The starting design was a 64-residue minibinder of strands followed by helices, and it had no reliably predicted position on its target, the esterase YqiA from Helicobacter. All structures and binding changes described here were computed by a model, not measured.

Target sequence: MLLYLHGFRSVGLCYKGSLIASFAPNALTPNLPYVPDLAIELIENLIEKYQKTQKICLVGSSLGGYYATFLAEKYQLKAVLINPVINAYQTLLPAIGKVSVPYNGENFIWTLDLVWSLKKYYVEAINPSLYCVLLQKGDRILDYRVAAQKFKDSKLVIQEGGSHHFDHFLSQKDLLLSWDS

Starting binder sequence: MLEVIEVGGLKLIYSKKNVSMLVPEELYDEALKFYKKNKDKFPEVVKKYFEKFEKVVKELKKRR

Predicted starting complex, target first:
Amino acid sequence: MLLYLHGFRSVGLCYKGSLIASFAPNALTPNLPYVPDLAIELIENLIEKYQKTQKICLVGSSLGGYYATFLAEKYQLKAVLINPVINAYQTLLPAIGKVSVPYNGENFIWTLDLVWSLKKYYVEAINPSLYCVLLQKGDRILDYRVAAQKFKDSKLVIQEGGSHHFDHFLSQKDLLLSWDS
Amino acid sequence: MLEVIEVGGLKLIYSKKNVSMLVPEELYDEALKFYKKNKDKFPEVVKKYFEKFEKVVKELKKRR
């Protein structure tokens, strides 16, 4: 079962999550709260509920990839990471302030305390066998080389061009369906 | 256990330790009114969150 973890300012049924739901009907694509500790608690509840009867593969995009790394190590789950955030404290520090959610005009306040709360989910020593990492060099939000170095001993799929949202994501369908098989 | 409340334009998610609230800025005063009417039904973590939120709303009004 695929469990999709969306990124900052996103929702479960956005671009990638909607495609995953269409080709993997039993996939879970939850809406994650913006508070890191609540997001982790929600995802842990889902893992613990469904792990009893199903094999879970995490699929994390951007900040969701940062969460997927922590949870993959904690629960010893395989994960697919899509343009993942590595150094979340540094990456999300500039976002402090009022943040708009694009889909509905809702806002929240992103604070230094919330940025600091991300630090406890950092994994310094990863188990490389858990991860397949999908990177597009055209990502203008994140430098793909940071993730490529972190996961250098994992399965890396690095494409020329593309974007932070991961252009042509549907082409990865078979990889996503097979990674935990 | 996570609690989820969706009322009007307010989305409130909380546990024993953490609170997440999404609300349009034009509804901040309504969110405070909702909280004040229901204050006794909420755990301390939610009460502390709304105390801070009220201070933020006051500061936003001073800045215009």

## Candidate 1: Met21

Binder Met21, in the third strand, was swapped to Ile; without a settled pose, it had no assignable contacts. The swap shifted predicted binding unfavorably, and the starting design was kept. The candidate also lacked a reliable pose, so contacts could not explain the loss.

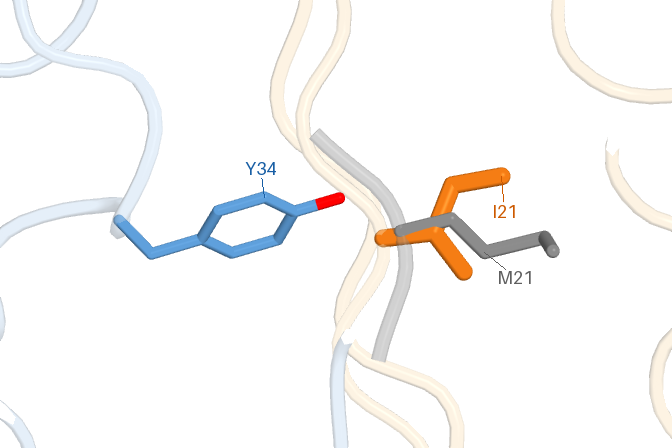
Binder Met21 to Ile, with the old side chain in gray, the new one in orange and target Tyr34 in blue. Each close-up shows one of several predicted models, with close polar atoms joined by dashes; the text goes by what most predictions agree on, which may be fewer bonds.

## Candidate 2: Tyr49

Binder Tyr49, in the second helix and with no known target partner, became Asp. In the model this disfavored binding, and the swap was dropped. No dependable pose emerged, but trading a ring for a short, charged side chain may have weakened the binder's own packing.

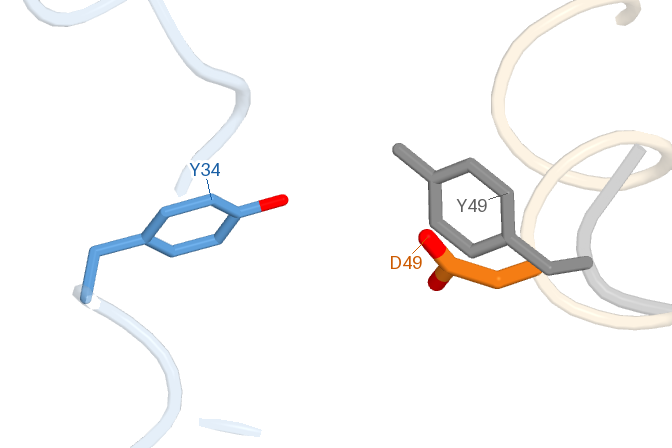
Binder Tyr49 to Asp, shown with target Tyr34.

## Candidate 3: Leu2

Leu2 to Asp changed a loop residue near the binder's N-terminus, whose contacts were likewise undefined. Predicted binding worsened, so Leu stayed. Placement remained uncertain, leaving a preference for a nonpolar side chain here as only a tentative inference.

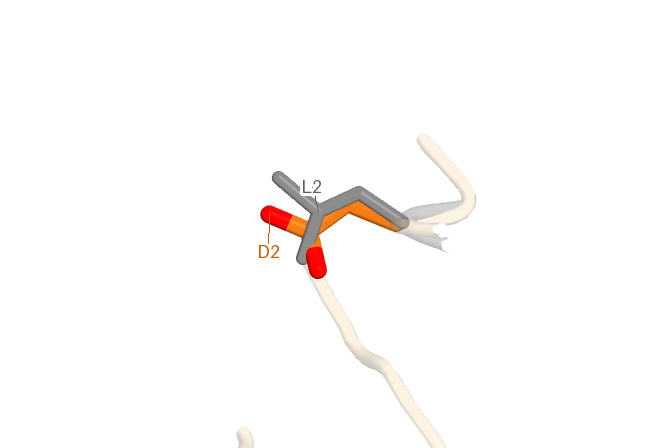
Binder Leu2 to Asp, with the old binder laid onto the new pose and no target residue near enough to draw.

## Candidate 4: Ser20, Leu22 and Pro24

Ser20 to Asn and Leu22 to Glu in the binder's third strand accompanied Pro24 to Glu in the following loop; none had established contacts. The model expected binding to fall, and all three were discarded. The pose was still unresolved. Added negative charge or lost nonpolar surface could have contributed, but no single swap could be blamed.

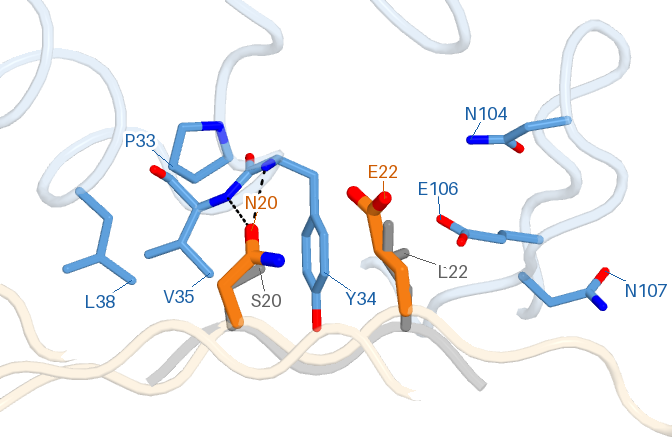
Binder Ser20 to Asn and Leu22 to Glu, with target residues including Tyr34, Val35, Glu106 and Asn107.

## Candidate 5: Leu22

Binder Leu22, still without defined partners, was swapped alone to Gly. The modelled complex appeared less stable than with the starting design, which remained the best design so far. No contacts could be assigned, although Gly removes the side chain and tends to loosen strands, either of which might have mattered.

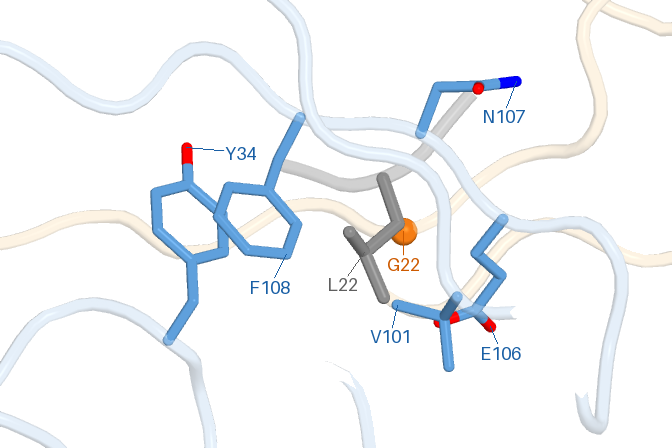
Binder Leu22 to Gly, with target Tyr34, Val101, Glu106, Asn107 and Phe108.

## Candidate 6: Tyr14

Tyr14 to Glu replaced an aromatic residue of unknown contacts in the binder's second strand. Computed binding moved in an unfavorable direction, and Tyr was retained. This candidate could not be placed reliably either, so the cause remained unclear.

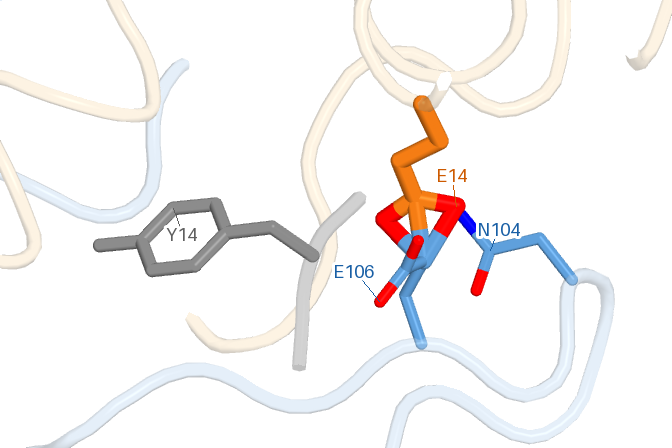
Binder Tyr14 to Glu, with target Asn104 and Glu106 and the old binder laid onto the new pose.

## Candidate 7: Met21

Binder Met21, with no contacts yet defined, was this time swapped to Leu. The swap favored predicted binding and was carried forward. The binder now had a credible pose, in which Leu21 only grazed target Tyr34, Asn107 and Phe108. Since the similarly nonpolar Ile had lost ground, shape probably mattered, perhaps through how the side chain seated the third strand.

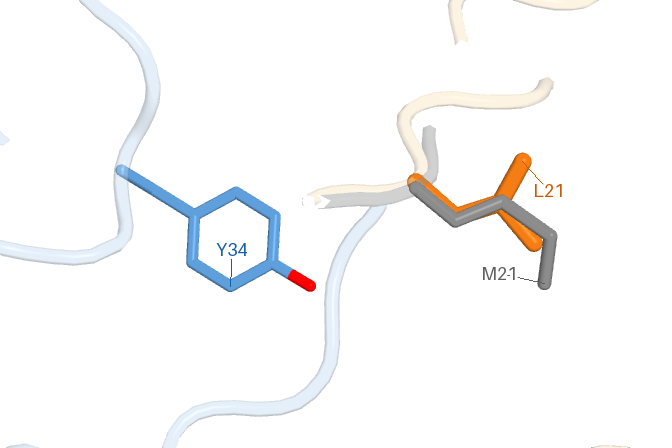
Binder Met21 to Leu, shown with target Tyr34.

## Candidate 8: Ser15, Leu22 and Glu25

The binder received Ser15 to Arg, Leu22 to Asn and Glu25 to Gln. Loop residue Ser15 had brushed target Leu38 and Glu41, Leu22 had rested against target Tyr34, Glu106 and Phe108, and loop residue Glu25 had formed a salt bridge with target Lys98.

Predicted binding worsened sharply, and the set was rejected. The defined pose disappeared. Losing both a nonpolar contact and a charge pair was a plausible cause, as was the bulk of Arg, but these effects were not separated.

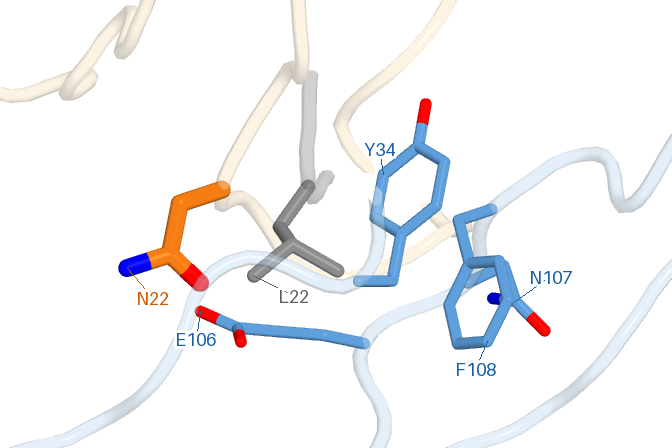
Binder Leu22 to Asn, laid onto the earlier design's pose, with target Tyr34, Glu106, Asn107 and Phe108.

## Candidate 9: Leu2, Leu27 and Lys52

This candidate combined Leu2 to Tyr, Leu27 to Asp and Lys52 to Arg. Binder Leu2 had lain against target Glu41 and Leu42, whereas Leu27, in a binder loop, and Lys52, in its second helix, had made no lasting target contact.

Binding was expected to fall, and none was kept. The pose became uncertain. Tyr may have been too bulky beside the target helix, though the other swaps could have acted indirectly.

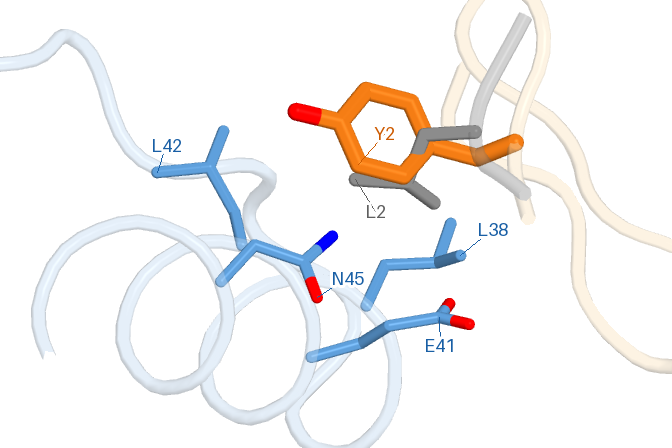
Binder Leu2 to Tyr, with target Leu38, Glu41, Leu42 and Asn45.

## Candidate 10: Ser20 and Leu22

Binder Ser20 and Leu22 both became Tyr. Each had contacted target Tyr34, and Leu22 had also met target Glu106 and Phe108. The predicted complex appeared less stable than that of the best design so far, and both swaps were dropped. No reliable pose remained, possibly because two large rings crowded the strand's contact face.

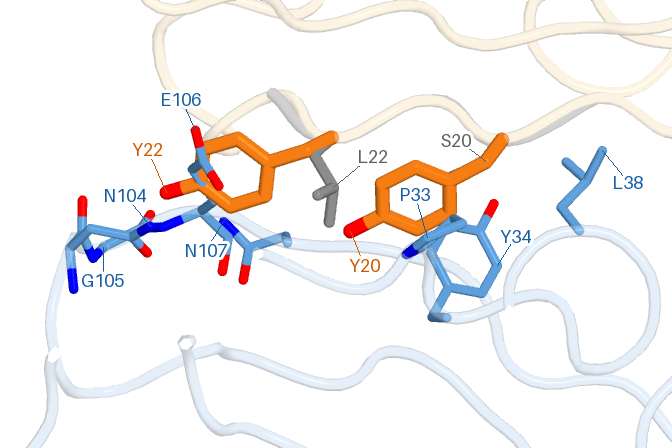
Binder Ser20 to Tyr and Leu22 to Tyr, laid onto the earlier design's pose, with target residues including Tyr34, Leu38 and Glu106.

## Candidate 11: Lys11

Binder Lys11, a second-strand residue that had lain against target Glu106 and formed a salt bridge with it, became Tyr. This shifted modelled binding unfavorably, so Lys stayed. The candidate had no clear placement, plausibly because neutral Tyr could not replace the charge pair.

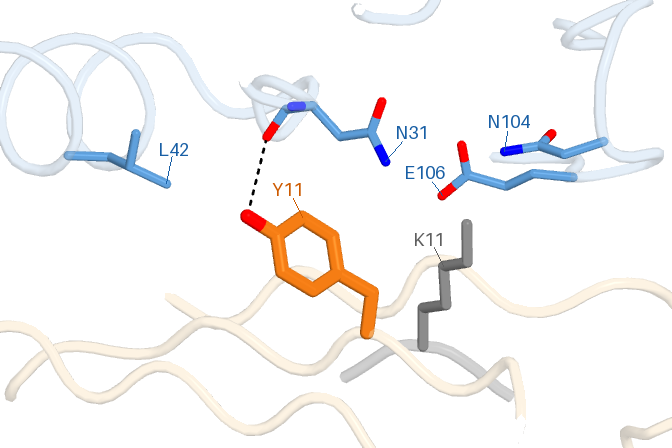
Binder Lys11 to Tyr, with target Asn31, Leu42, Asn104 and Glu106.

## Candidate 12: Leu2 and Ser20

Leu2 to Ile was paired with Ser20 to Ala. Binder Leu2 had contacted target Glu41 and Leu42, and binder Ser20 had met target Tyr34. Together the swaps strongly favored predicted binding, and both were carried forward.

Ile2 kept those partners and added target Leu38, while Ala20 reached target Val35 as well as Tyr34. Elsewhere, binder Ile13 settled against target Leu38, binder Ser15 gained a hydrogen bond to target Glu41, and binder Asn18 moved from target Val35 to Asp37. Binder Lys11 lost its close packing with target Glu106. A branched Ile and a small, nonpolar Ala probably let the binder fit the target helix more closely, though neither swap was tested alone.

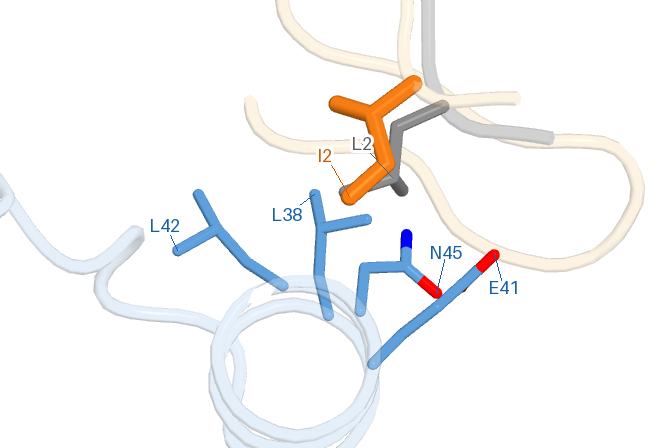
Binder Leu2 to Ile, with target Leu38, Glu41, Leu42 and Asn45.

## Candidate 13: Pro24, Leu27 and Val56

The binder swaps were Pro24 to Ala, Leu27 to Asp and, in the second helix, Val56 to Phe. Pro24 had lightly touched target Asn107, Leu27 had lacked a consistent partner, and Val56 had just reached target Ile109.

The model expected binding to rise, and all three were kept. Phe56 now packed against target Ile109, while Ala24 still only skimmed target Asn107 and Asp27 found no steady partner. The larger ring may have filled a gap, although its contribution was not isolated.

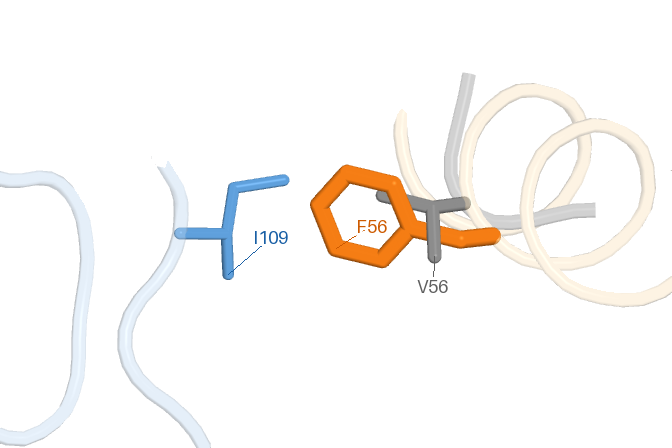
Binder Val56 to Phe, shown with target Ile109.

## Candidate 14: Leu21, Leu22 and Tyr28

The binder took Leu21 to Tyr, Leu22 to Phe and, in the first helix, Tyr28 to Phe. Leu21 had made a backbone hydrogen bond to target Tyr34, Leu22 had nestled against target Tyr34, Glu106 and Phe108, and Tyr28 had grazed target Lys98 and Ile109.

The computed complex appeared far less stable than that of the best design so far, and the swaps were discarded. The pose was no longer dependable. Adjacent aromatic residues may have kept the third strand from seating, though the helix swap could also have contributed.

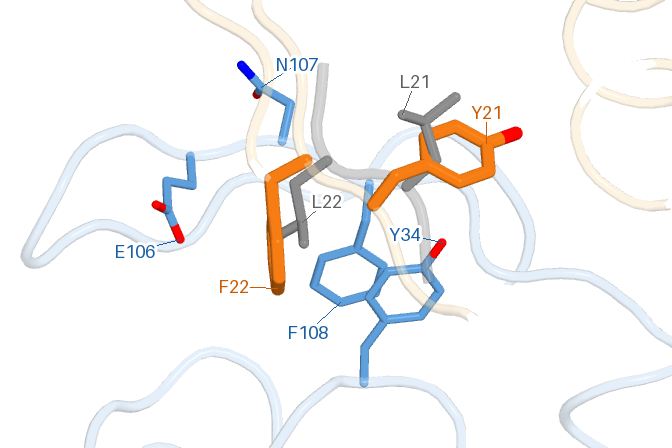
Binder Leu21 to Tyr and Leu22 to Phe, with target Tyr34, Glu106, Asn107 and Phe108.

## Candidate 15: Tyr49

Binder Tyr49, which had made marginal contact with target Tyr34, became Phe. The swap shifted predicted binding favorably and was kept. Phe49 had no persistent target contact, so its contacts did not explain the gain. Given the earlier loss with Asp, a nonpolar ring here may have suited the binder's own packing.

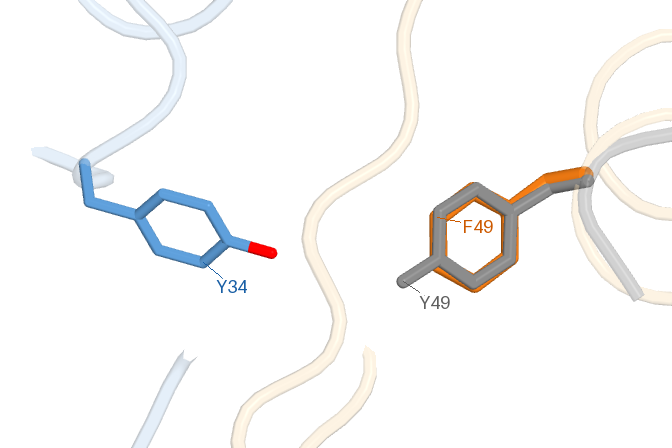
Binder Tyr49 to Phe, shown with target Tyr34.

## The resulting design and the target's preferences

Candidate 15 was the best overall, with a confidently modelled interface and far better predicted binding than the start. It carried Leu2 to Ile, Ser20 to Ala, Met21 to Leu, Pro24 to Ala, Leu27 to Asp, Tyr49 to Phe and Val56 to Phe.

Final binder sequence: MIEVIEVGGLKLIYSKKNVALLVAEEDYDEALKFYKKNKDKFPEVVKKFFEKFEKFVKELKKRR

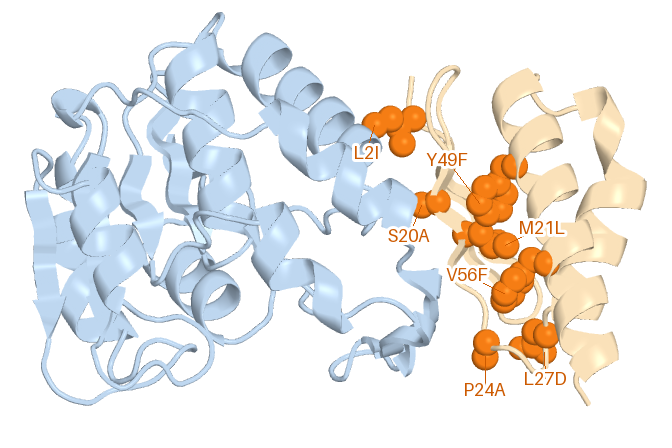
The final complex, with the target in pale blue, the binder in pale orange and side chains that differ from the start as orange spheres.

The predictions favored a third strand with small to medium aliphatic side chains. Binder Ala20 lay against target Tyr34 and Val35, and binder Leu22 against target Tyr34, Glu106 and Phe108. Backbone hydrogen bonds joined binder Leu21 to target Tyr34 and binder Val23 to target Asn107, which binder Ala24 also contacted.

They also favored nonpolar cover on either side: binder Ile2 on target Leu38, Glu41 and Leu42, binder Ile13 on target Pro33 and Leu38, and binder Phe56 on target Ile109, with Phe preferred off the interface at binder position 49. Polar partners completed the site, as binder Ser15 and Asn18 hydrogen-bonded to target Glu41, and binder Lys11 and Glu25 formed salt bridges with target Glu106 and Lys98, respectively.

Among single binder swaps, the predictions argued against acidic residues at positions 2, 14 and 49, Tyr at 11, Ile at 21 and Gly at 22. Less certainly, because the swaps came in groups, they disfavored aromatic residues at positions 20 to 22, Asn at 20, polar residues at 22 and loss of the charge at 25.